A tyrosine on one of the target's helices sits at the heart of this binding site, with nonpolar side chains around it and a pair of strands bearing arginine and lysine nearby. The target is a PadR-family transcriptional regulator from Tissierella, and the binder is a nanobody.

Target sequence: MISSQLLKGVLDSCILKIVSCKETYGYLIVQELNDLGLEIQEGTVYPILLRLEKKGFLKSERRTSDIGPVRKYLSITDEGLKEIERFKDEWSILENIVDKIMDIEV

Starting nanobody: AVQLQASGGGFVQPGGSLRLSCAASGFTDDDYAIGWFRQAPGKEREFVSAIVLTIGGTYYADSVKGRFTISRDNSKNTVYLQMNSLRAEDTATYYCARADLWFIDSFVSGRVADVWGQGTQVTVSS

This is the structural model for those sequences.
């Protein structure tokens, strides 16, 4: 539905927002993106998670469970929360500009 | 960059044993699993076994449980698959693979890996 080139500038922040809502892990992030209508695979999400963790926007914690595999969970950092707010502001500006351009009468 | 090299395949009679090796270069003890997948001609690739490198948890497909044992040797950066009581249905190309624990559920379900090794052939025949 949405091209990968169009998603390139926004997907990092969408993933950040999903992680900010609750602790989660990779499979669930992919599932939630697909449930919201983005057709995204683990292979697309994995390098984004690496980048966001390297930037300090996410942090990881390994947890064990008696009934499932050991998982590495993700949670948001304070810097990640700040980045979400920066993106929200930029998106609002971009959305307004794009809407004005698309409404230009010929 | 992490590279995986699988070896130890060969020809064996039913009921025999083989040990596969997966050597990792560029390897770290970060939160990864290494595991084995197999693919017979005309079949989909299927999960066989995995081990979590930092804490040693092991996983097995139902079809191999009790017959195969996965283990590691940290001094050699090598993961082993000991295959006992081999059957004709175990004939396949075996691949080792790695995944980050962020996606361990997808890995043990056979859906994803971030690094794949070259395959080694196992043939079980009379």
């Amino acid at each position: 539905m949405i091209s990968s080139q169009l998603l390139k500038g926004v997907l990092d922040s969408c993933i950040l927002k999903i992680v900010s809502c609750k602790e989660t892990y990779g499979y669930l992030i992919v599932q939630e993106l697909n449930d919201l209508g983005l057709e995204i695979q683990e292979g697309t999400v994995y390098p984004i998670l690496l980048r966001l963790e390297k930037k300090g926007f996410l942090k990881s914690e390994r947890r064990t469970s008696d009934i499932g595999p050991v998982r590495k969970y993700l949670s948001i950092t304070d810097e990640g929360l700040k980045e979400i707010e920066r993106f929200k502001d930029e998106w609002s500006i971009l959305e307004n500009i794009v809407d004005k351009i698309m409404d230009i009468e010929v | 960059a992490v590279q995986l090299q699988a070896s130890g395949g060969g020809f064996v009679q039913p009921g025999g044993s083989l040990r596969l090796s997966c050597a990792a270069s560029g390897f770290t003890d970060d939160d990864y699993a290494i595991g084995w997948f197999r693919q017979a001609p005309g079949k989909e690739r299927e999960f066989v076994s995995a081990i979590v490198l930092t804490i040693g948890g092991t996983y097995y497909a139902d079809s191999v449980k009790g017959r195969f044992t996965i283990s590691r040797d940290n001094s050699k950066n090598t993961v082993y698959l000991q295959m006992n009581s081999l059957r004709a249905e175990d004939t396949a190309t075996y691949y080792c693979a790695r995944a980050d624990l962020w996606f361990i559920d997808s890995f043990v379900s056979g859906r994803v890996a971030d690094v794949w090794g070259q395959g080694t052939q196992v043939t079980v025949s009379s």

Every structure and every effect on binding described here comes from computation, not experiment. Residues are numbered sequentially along each chain, not by an antibody scheme.

That tyrosine, Y46, meets D100, W102, F103 and D114 in the binder's CDR3 loop. CDR1 and CDR2 reach the target's strands at R62 and K72 and an adjoining loop at P69 and V70. Each round makes one mutation in the parent, the best nanobody so far, and is judged against it.

## Round 1: D31Y

The D31Y change is predicted to hurt binding. In the parent, D31 of CDR1 rests against the target's R62 and K72 and forms a salt bridge with R62. Tyrosine removes the negative charge and adds bulk beside these basic residues, which plausibly explains the loss, although the mutant cannot be placed reliably enough to check. D31 stays.

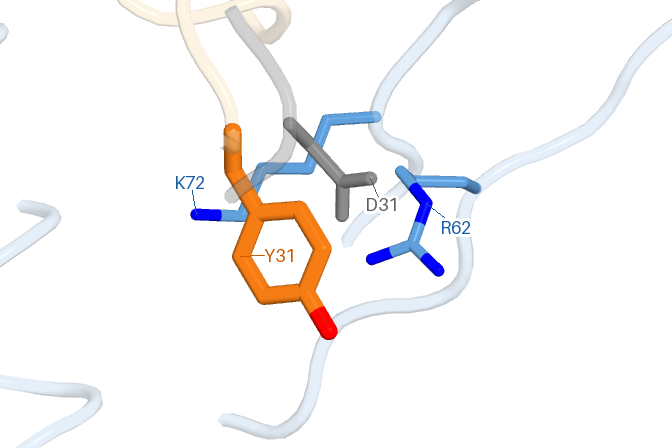
Close-up of D31Y, with the old side chain in gray, the new one in orange and target residues R62 and K72 in blue. These views use one predicted model apiece and draw its polar contacts as dashes; a bond that most other predictions lack is treated as absent in the text.

## Round 2: I55G

After I55G, the predicted affinity for the target is much higher. I55 in CDR2 leans on the target's V70, whereas glycine makes no lasting contact. Its neighbor T54, however, gains a backbone hydrogen bond to the target's R62. Glycine allows backbone shapes that a branched side chain resists, so it may let the loop settle more favorably. I55G joins the parent.

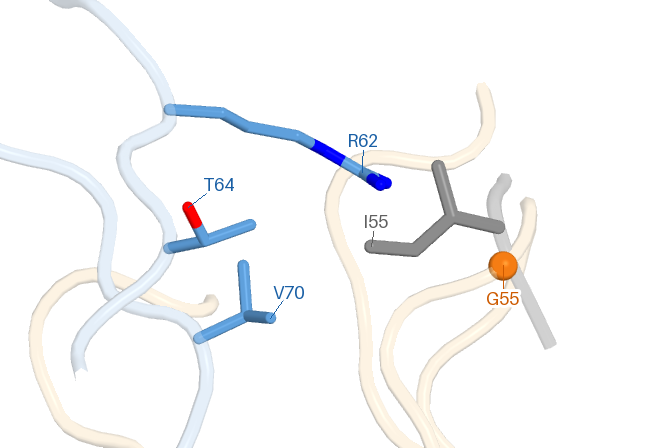
The I55G mutation with target residues R62, T64 and V70.

## Round 3: F103Q

With F103Q introduced, the binder's computed affinity falls sharply. F103 in CDR3 nestles among the target's helices, touching G26, V30, E42, V45, Y46 and L49. The mutant yields no dependable model of the complex, but a flexible, polar amide is probably a poor substitute for a flat ring on this largely nonpolar surface. The parent is unchanged.

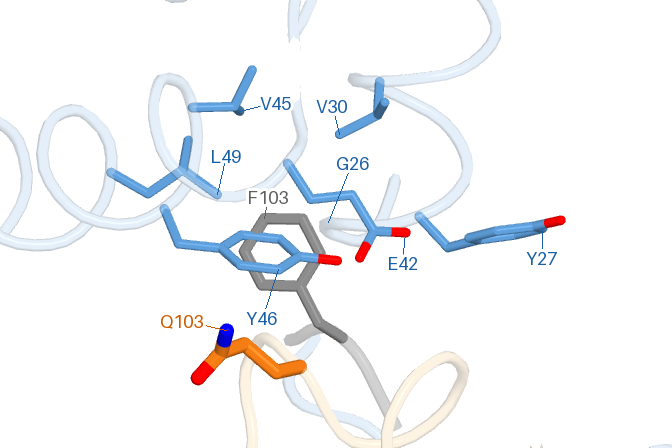
F103Q among target residues including G26, V30, V45, Y46 and L49.

## Round 4: F103R

Following F103R, the modelled complex is less stable. Of the phenylalanine's partners on the target, arginine keeps only Y46. The damage spreads along CDR3: D100 loses its salt bridge to the target's K72, and L101 and W102 lose their hydrogen bonds to the target backbone at K72 and G26, respectively. The ring seems to help position its neighbors, and it is kept.

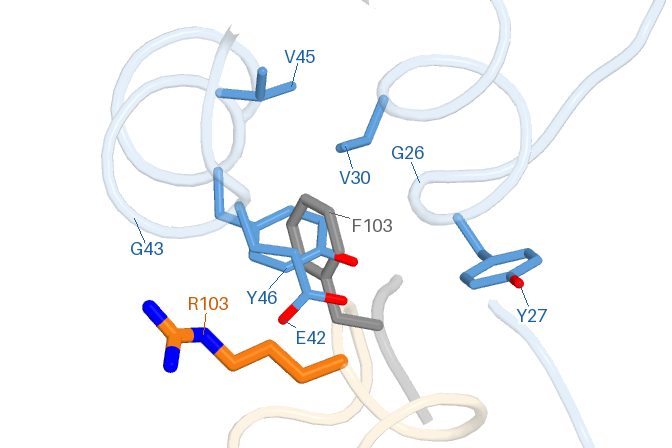
F103R beside target residues including G26, E42, V45 and Y46.

## Round 5: Y59I

Here Y59I is evaluated, and the result is a looser predicted binder than the parent. Y59 in CDR2 lies against the target's P69 and hydrogen-bonds to the backbone of V70. Isoleucine only grazes P69 and cannot make that bond. Aromatic rings often stack well on proline, and the shorter, branched side chain probably lacks the reach and shape to do so. Y59 remains.

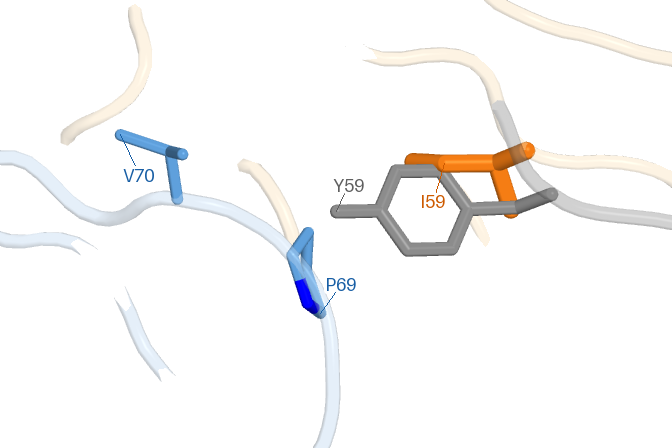
Y59I next to target residues P69 and V70.

## Round 6: D105M

Frankly, the D105M mutant looks like a large step backward in predicted binding. D105 in CDR3 touches the target's Y27 and forms a salt bridge with its R71. Methionine offers nonpolar surface but no charge to pair with arginine. Losing that pairing is the likely cause, though there is no trustworthy mutant structure to confirm it. The parent keeps D105.

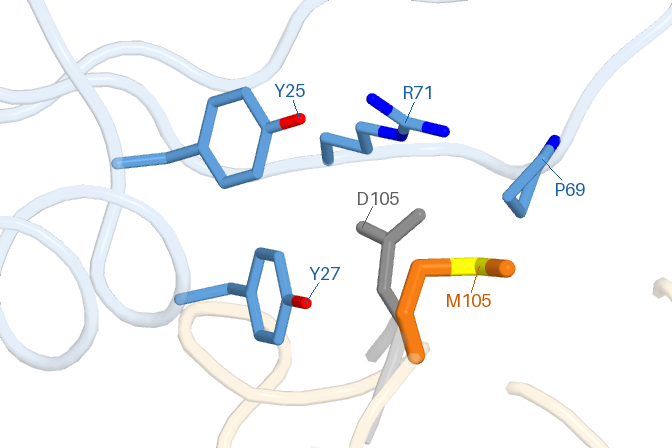
D105M with target residues Y25, Y27, P69 and R71.

## Round 7: D100T

The D100T change is expected to weaken binding. The binder's D100 sits against the target's Y46 and pairs with the charge of its K72. Threonine retains the Y46 contact and adds a backbone hydrogen bond to it, while binder residues A99, L101 and R111 pick up contacts too. Yet K72 loses its salt bridges to both D100 and D31, suggesting that charge pairing here outweighs the added packing. The mutation is dropped.

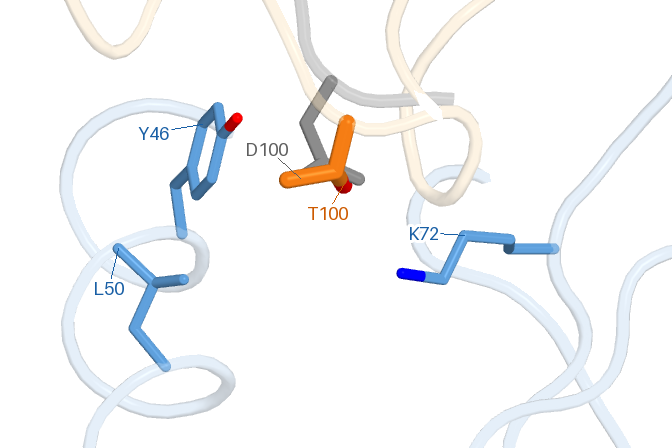
D100T near target residues Y46, L50 and K72.

## Round 8: F103Y

After F103Y, the computed affinity is far lower. Tyrosine adds only a hydroxyl to the ring that contacts the target's V30, V45, Y46 and L49, yet no convincing bound arrangement emerges. The hydroxyl may lack room or a hydrogen-bonding partner. Together with glutamine and arginine, this points to a site that tolerates polar groups poorly. F103 stays.

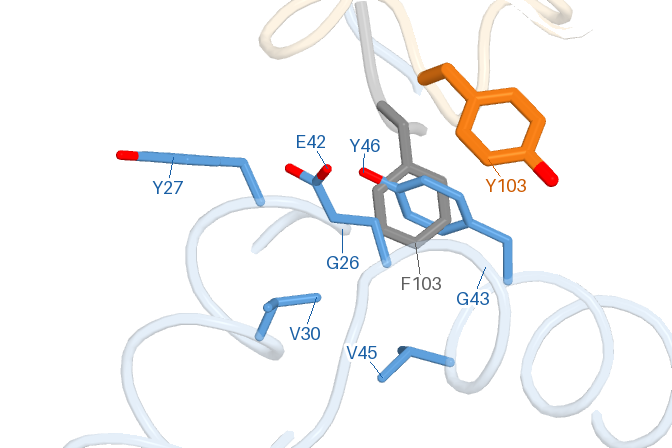
F103Y among target residues including G26, V30, E42, V45 and Y46.

## Round 9: V112G

With V112G introduced, the predicted affinity rises. V112 in CDR3 presses on the target's E42, which glycine hardly reaches. The binder's D100 gains a hydrogen bond to the target's Y46, while L101 loses its packing and backbone bond with target K72, and I104 leaves target R71. These mixed changes do not clearly explain the gain, though glycine may ease strain in the loop. V112G is carried forward with I55G.

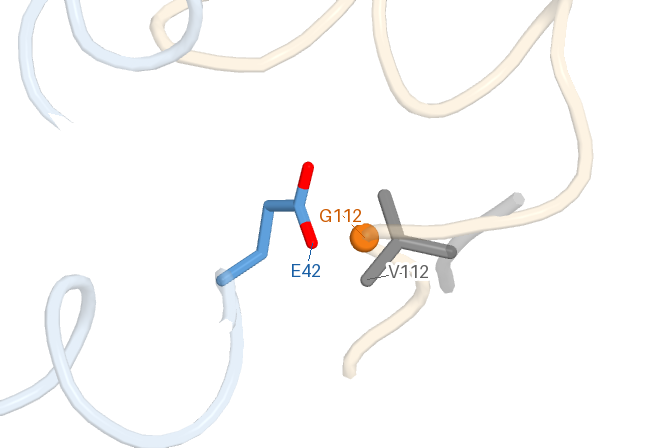
V112G beside target residue E42.

## Round 10: R111H

Following R111H, the complex is predicted to be less stable. In the current parent, R111 of CDR3 lies against the target's E42 and forms a salt bridge with it. Histidine, shorter and mostly uncharged, makes no persistent contact, and the binder's S106 also stops packing against E42. Contacts regained by binder residues L101 and F103 apparently fail to compensate, so R111 is retained.

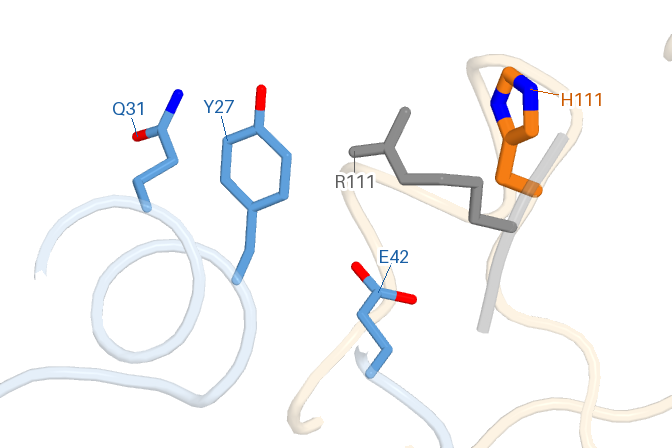
R111H with target residues Y27, Q31 and E42.

## Round 11: W102Y

The mutation under evaluation is W102Y, and it gives a much looser predicted binder than the parent. W102 in CDR3 spans the target's helix and strands, touching Y46, L49, L50, E53, K72 and L74 and hydrogen-bonding to S60. Tyrosine preserves the backbone bonds to target G26 and Y27, but loses L50 and hydrogen-bonds to E53 instead of S60. Among other shifts, the binder's D31 loses its salt bridge to target R62. The smaller ring probably fills the pocket less well, and W102 stays.

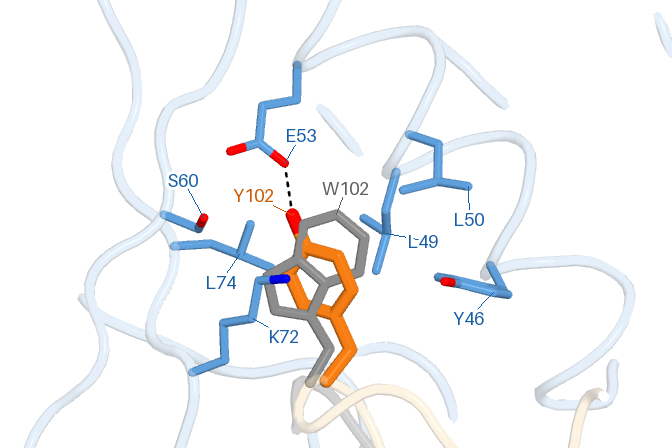
W102Y with target residues Y46, L49, L50, E53, S60, K72 and L74.

## Round 12: T54F

The T54F mutant looks like an improvement in predicted binding. T54 in CDR2 holds the target's R62 through backbone and side-chain hydrogen bonds, and phenylalanine trades these for packing against the same residue. An aromatic face can sit favorably along arginine's flat, charged tip, which may be worth more than hydrogen bonds that compete with water. The parent becomes T54F/I55G/V112G.

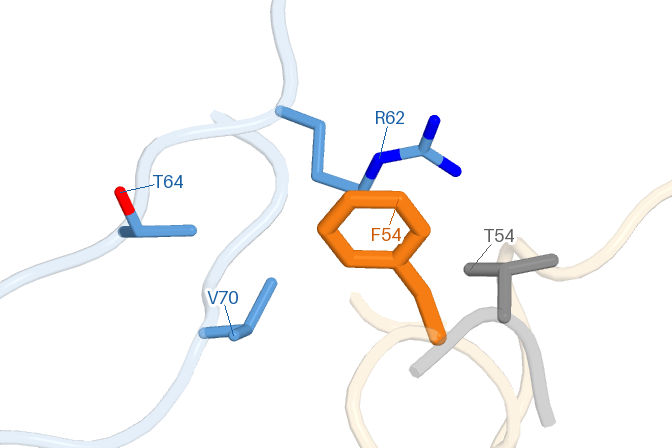
T54F near target residues R62, T64 and V70.

## Round 13: D31H

The D31H change is predicted to hurt binding badly. The binder's D31 now forms salt bridges with both R62 and K72 of the target. Histidine touches both but pairs with neither charge. The neighboring binder residue D30 takes up a salt bridge to R62 without rescuing the design, which suggests that the exact placement of the acid matters. D31 is kept.

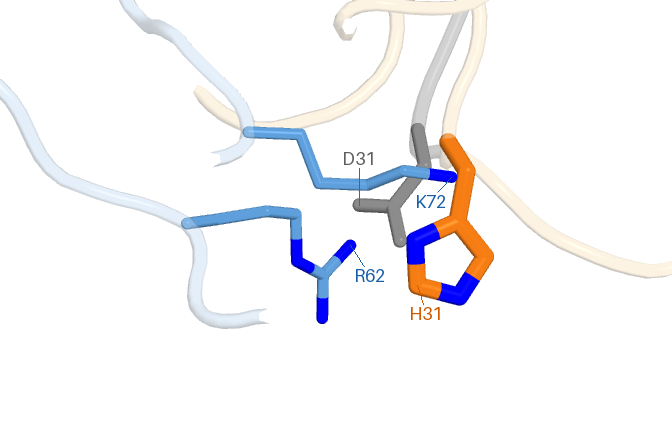
D31H with target residues R62 and K72.

## Round 14: D31G

After D31G, the modelled affinity is lower. Glycine gives up the same salt bridges and only brushes the target's K72. The binder's L53 and F54 gain backbone hydrogen bonds to target R62, and D100 gains packing against K72, perhaps softening the loss relative to histidine. Since large and small replacements all do worse, the missing charge is the likeliest common cause. The parent stands.

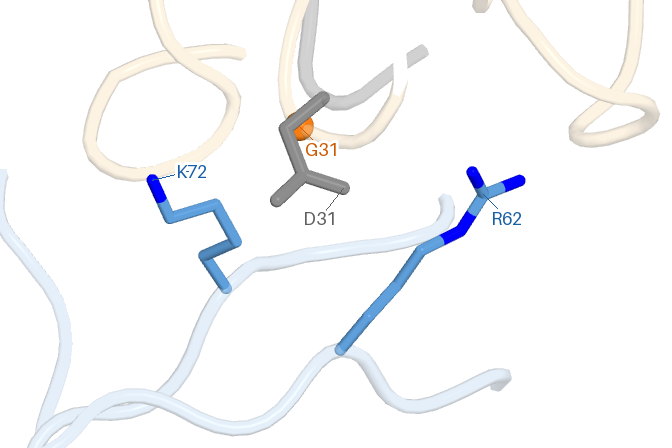
D31G beside target residues R62 and K72.

## Round 15: V108L

With V108L introduced, the computed affinity goes up. V108 in CDR3 has no consistent contact with the target, but leucine, longer by one carbon, reaches the target's P69. The benefit probably comes from covering more of this nonpolar ring while leaving the established contacts in place. V108L enters the parent.

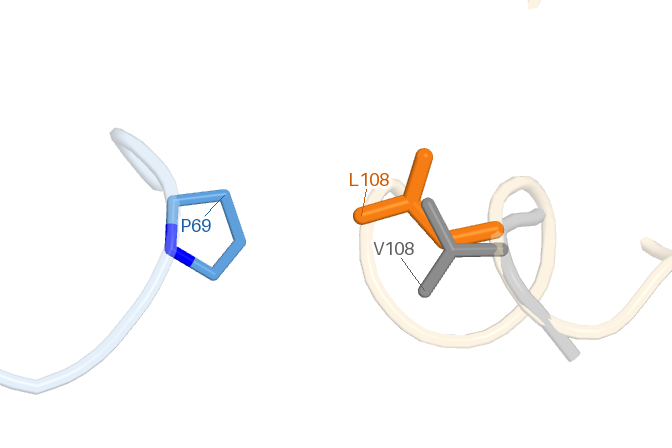
V108L next to target residue P69.

## Round 16: W102Y

Following W102Y, now made in the parent carrying T54F and V108L as well, the modelled complex is again less stable, though by a smaller margin. This time tyrosine hydrogen-bonds to both E53 and S60 of the target, but still lacks tryptophan's packing against L50 and E53. The extra polar contact apparently cannot replace the broader ring, so W102 remains.

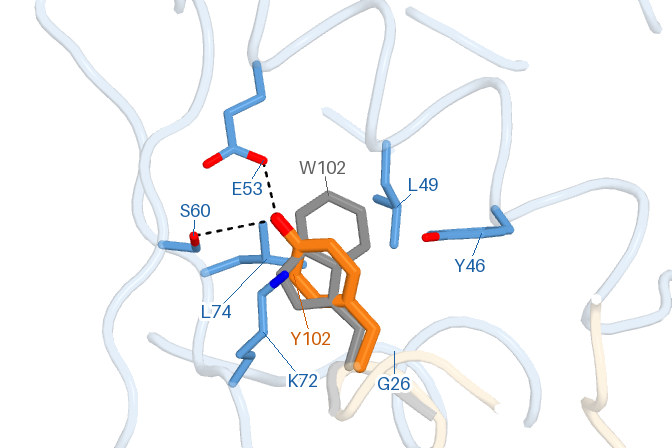
W102Y among target residues G26, Y46, L49, E53, S60, K72 and L74.

## Round 17: W102L

This round evaluates W102L, and the resulting nanobody is expected to bind more loosely than the parent. Leucine keeps the backbone bonds to the target's G26 and Y27 and still touches Y46, K72 and L74. It misses L49, L50 and E53 and cannot hydrogen-bond to S60. Being nonpolar seems insufficient without the size to span the pocket, and the tryptophan is retained.

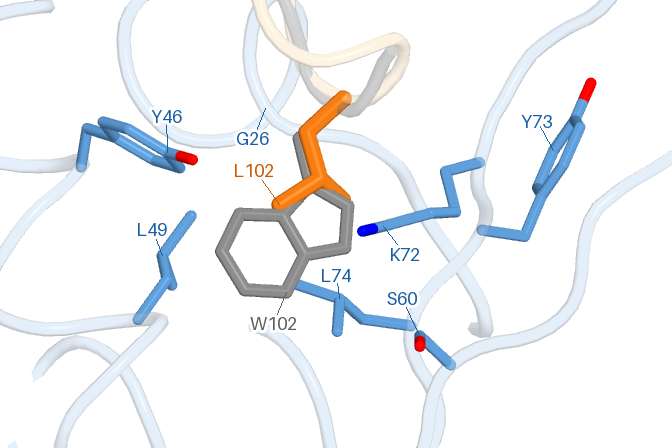
W102L with target residues including Y46, L49, S60, K72 and L74.

## Round 18: Y59F

Honestly, the Y59F mutant looks like a wash for predicted binding. In this parent, Y59 rests on the target's P69 without its earlier hydrogen bond to V70, and phenylalanine makes the same contact. Read alongside Y59I, this suggests that the ring matters more than the hydroxyl. With nothing gained, the parent keeps Y59.

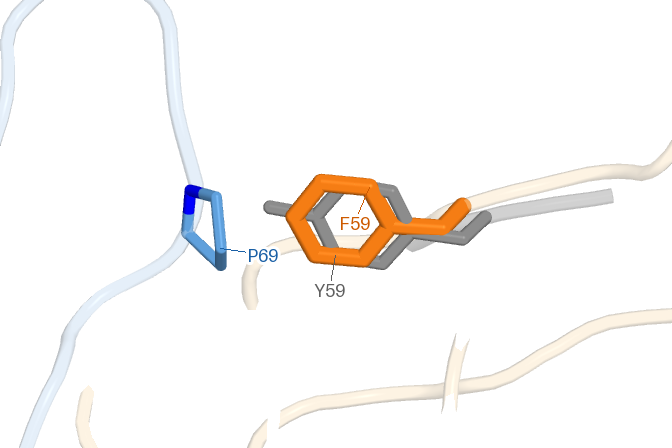
Y59F beside target residue P69.

## The resulting design and its lessons

The best design is T54F/I55G/V108L/V112G, which has a confidently modelled interface and is predicted to bind far better than the starting nanobody.

Final sequence: AVQLQASGGGFVQPGGSLRLSCAASGFTDDDYAIGWFRQAPGKEREFVSAIVLFGGGTYYADSVKGRFTISRDNSKNTVYLQMNSLRAEDTATYYCARADLWFIDSFLSGRGADVWGQGTQVTVSS

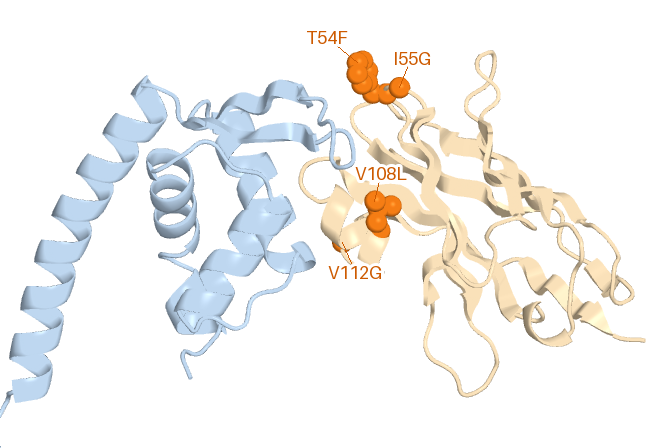
The whole final complex, with the target in pale blue, the binder in pale orange and the mutations T54F/I55G/V108L/V112G as orange spheres.

The predictions favor an aromatic core in CDR3, set against the target's Y46. Binder position 102 is best served by tryptophan, which reaches from helix to strands while its backbone bonds to the target's G26 and Y27. Position 103 prefers phenylalanine against the nonpolar helical surface. Around this core, the models reward complementary charges: binder D31 facing target R62 and K72, D100 facing K72, D105 facing R71, and R111 facing E42.

Farther out, they favor phenylalanine at binder position 54 against the target's R62, with an aromatic ring at 59 and leucine at 108 against its P69. Glycine does better than the original branched side chains at binder positions 55 and 112, even at the cost of direct contact. The changes to avoid, according to these predictions, are shrinking W102, adding polarity at 103, removing the ring at 59, and neutralizing any of the paired charges.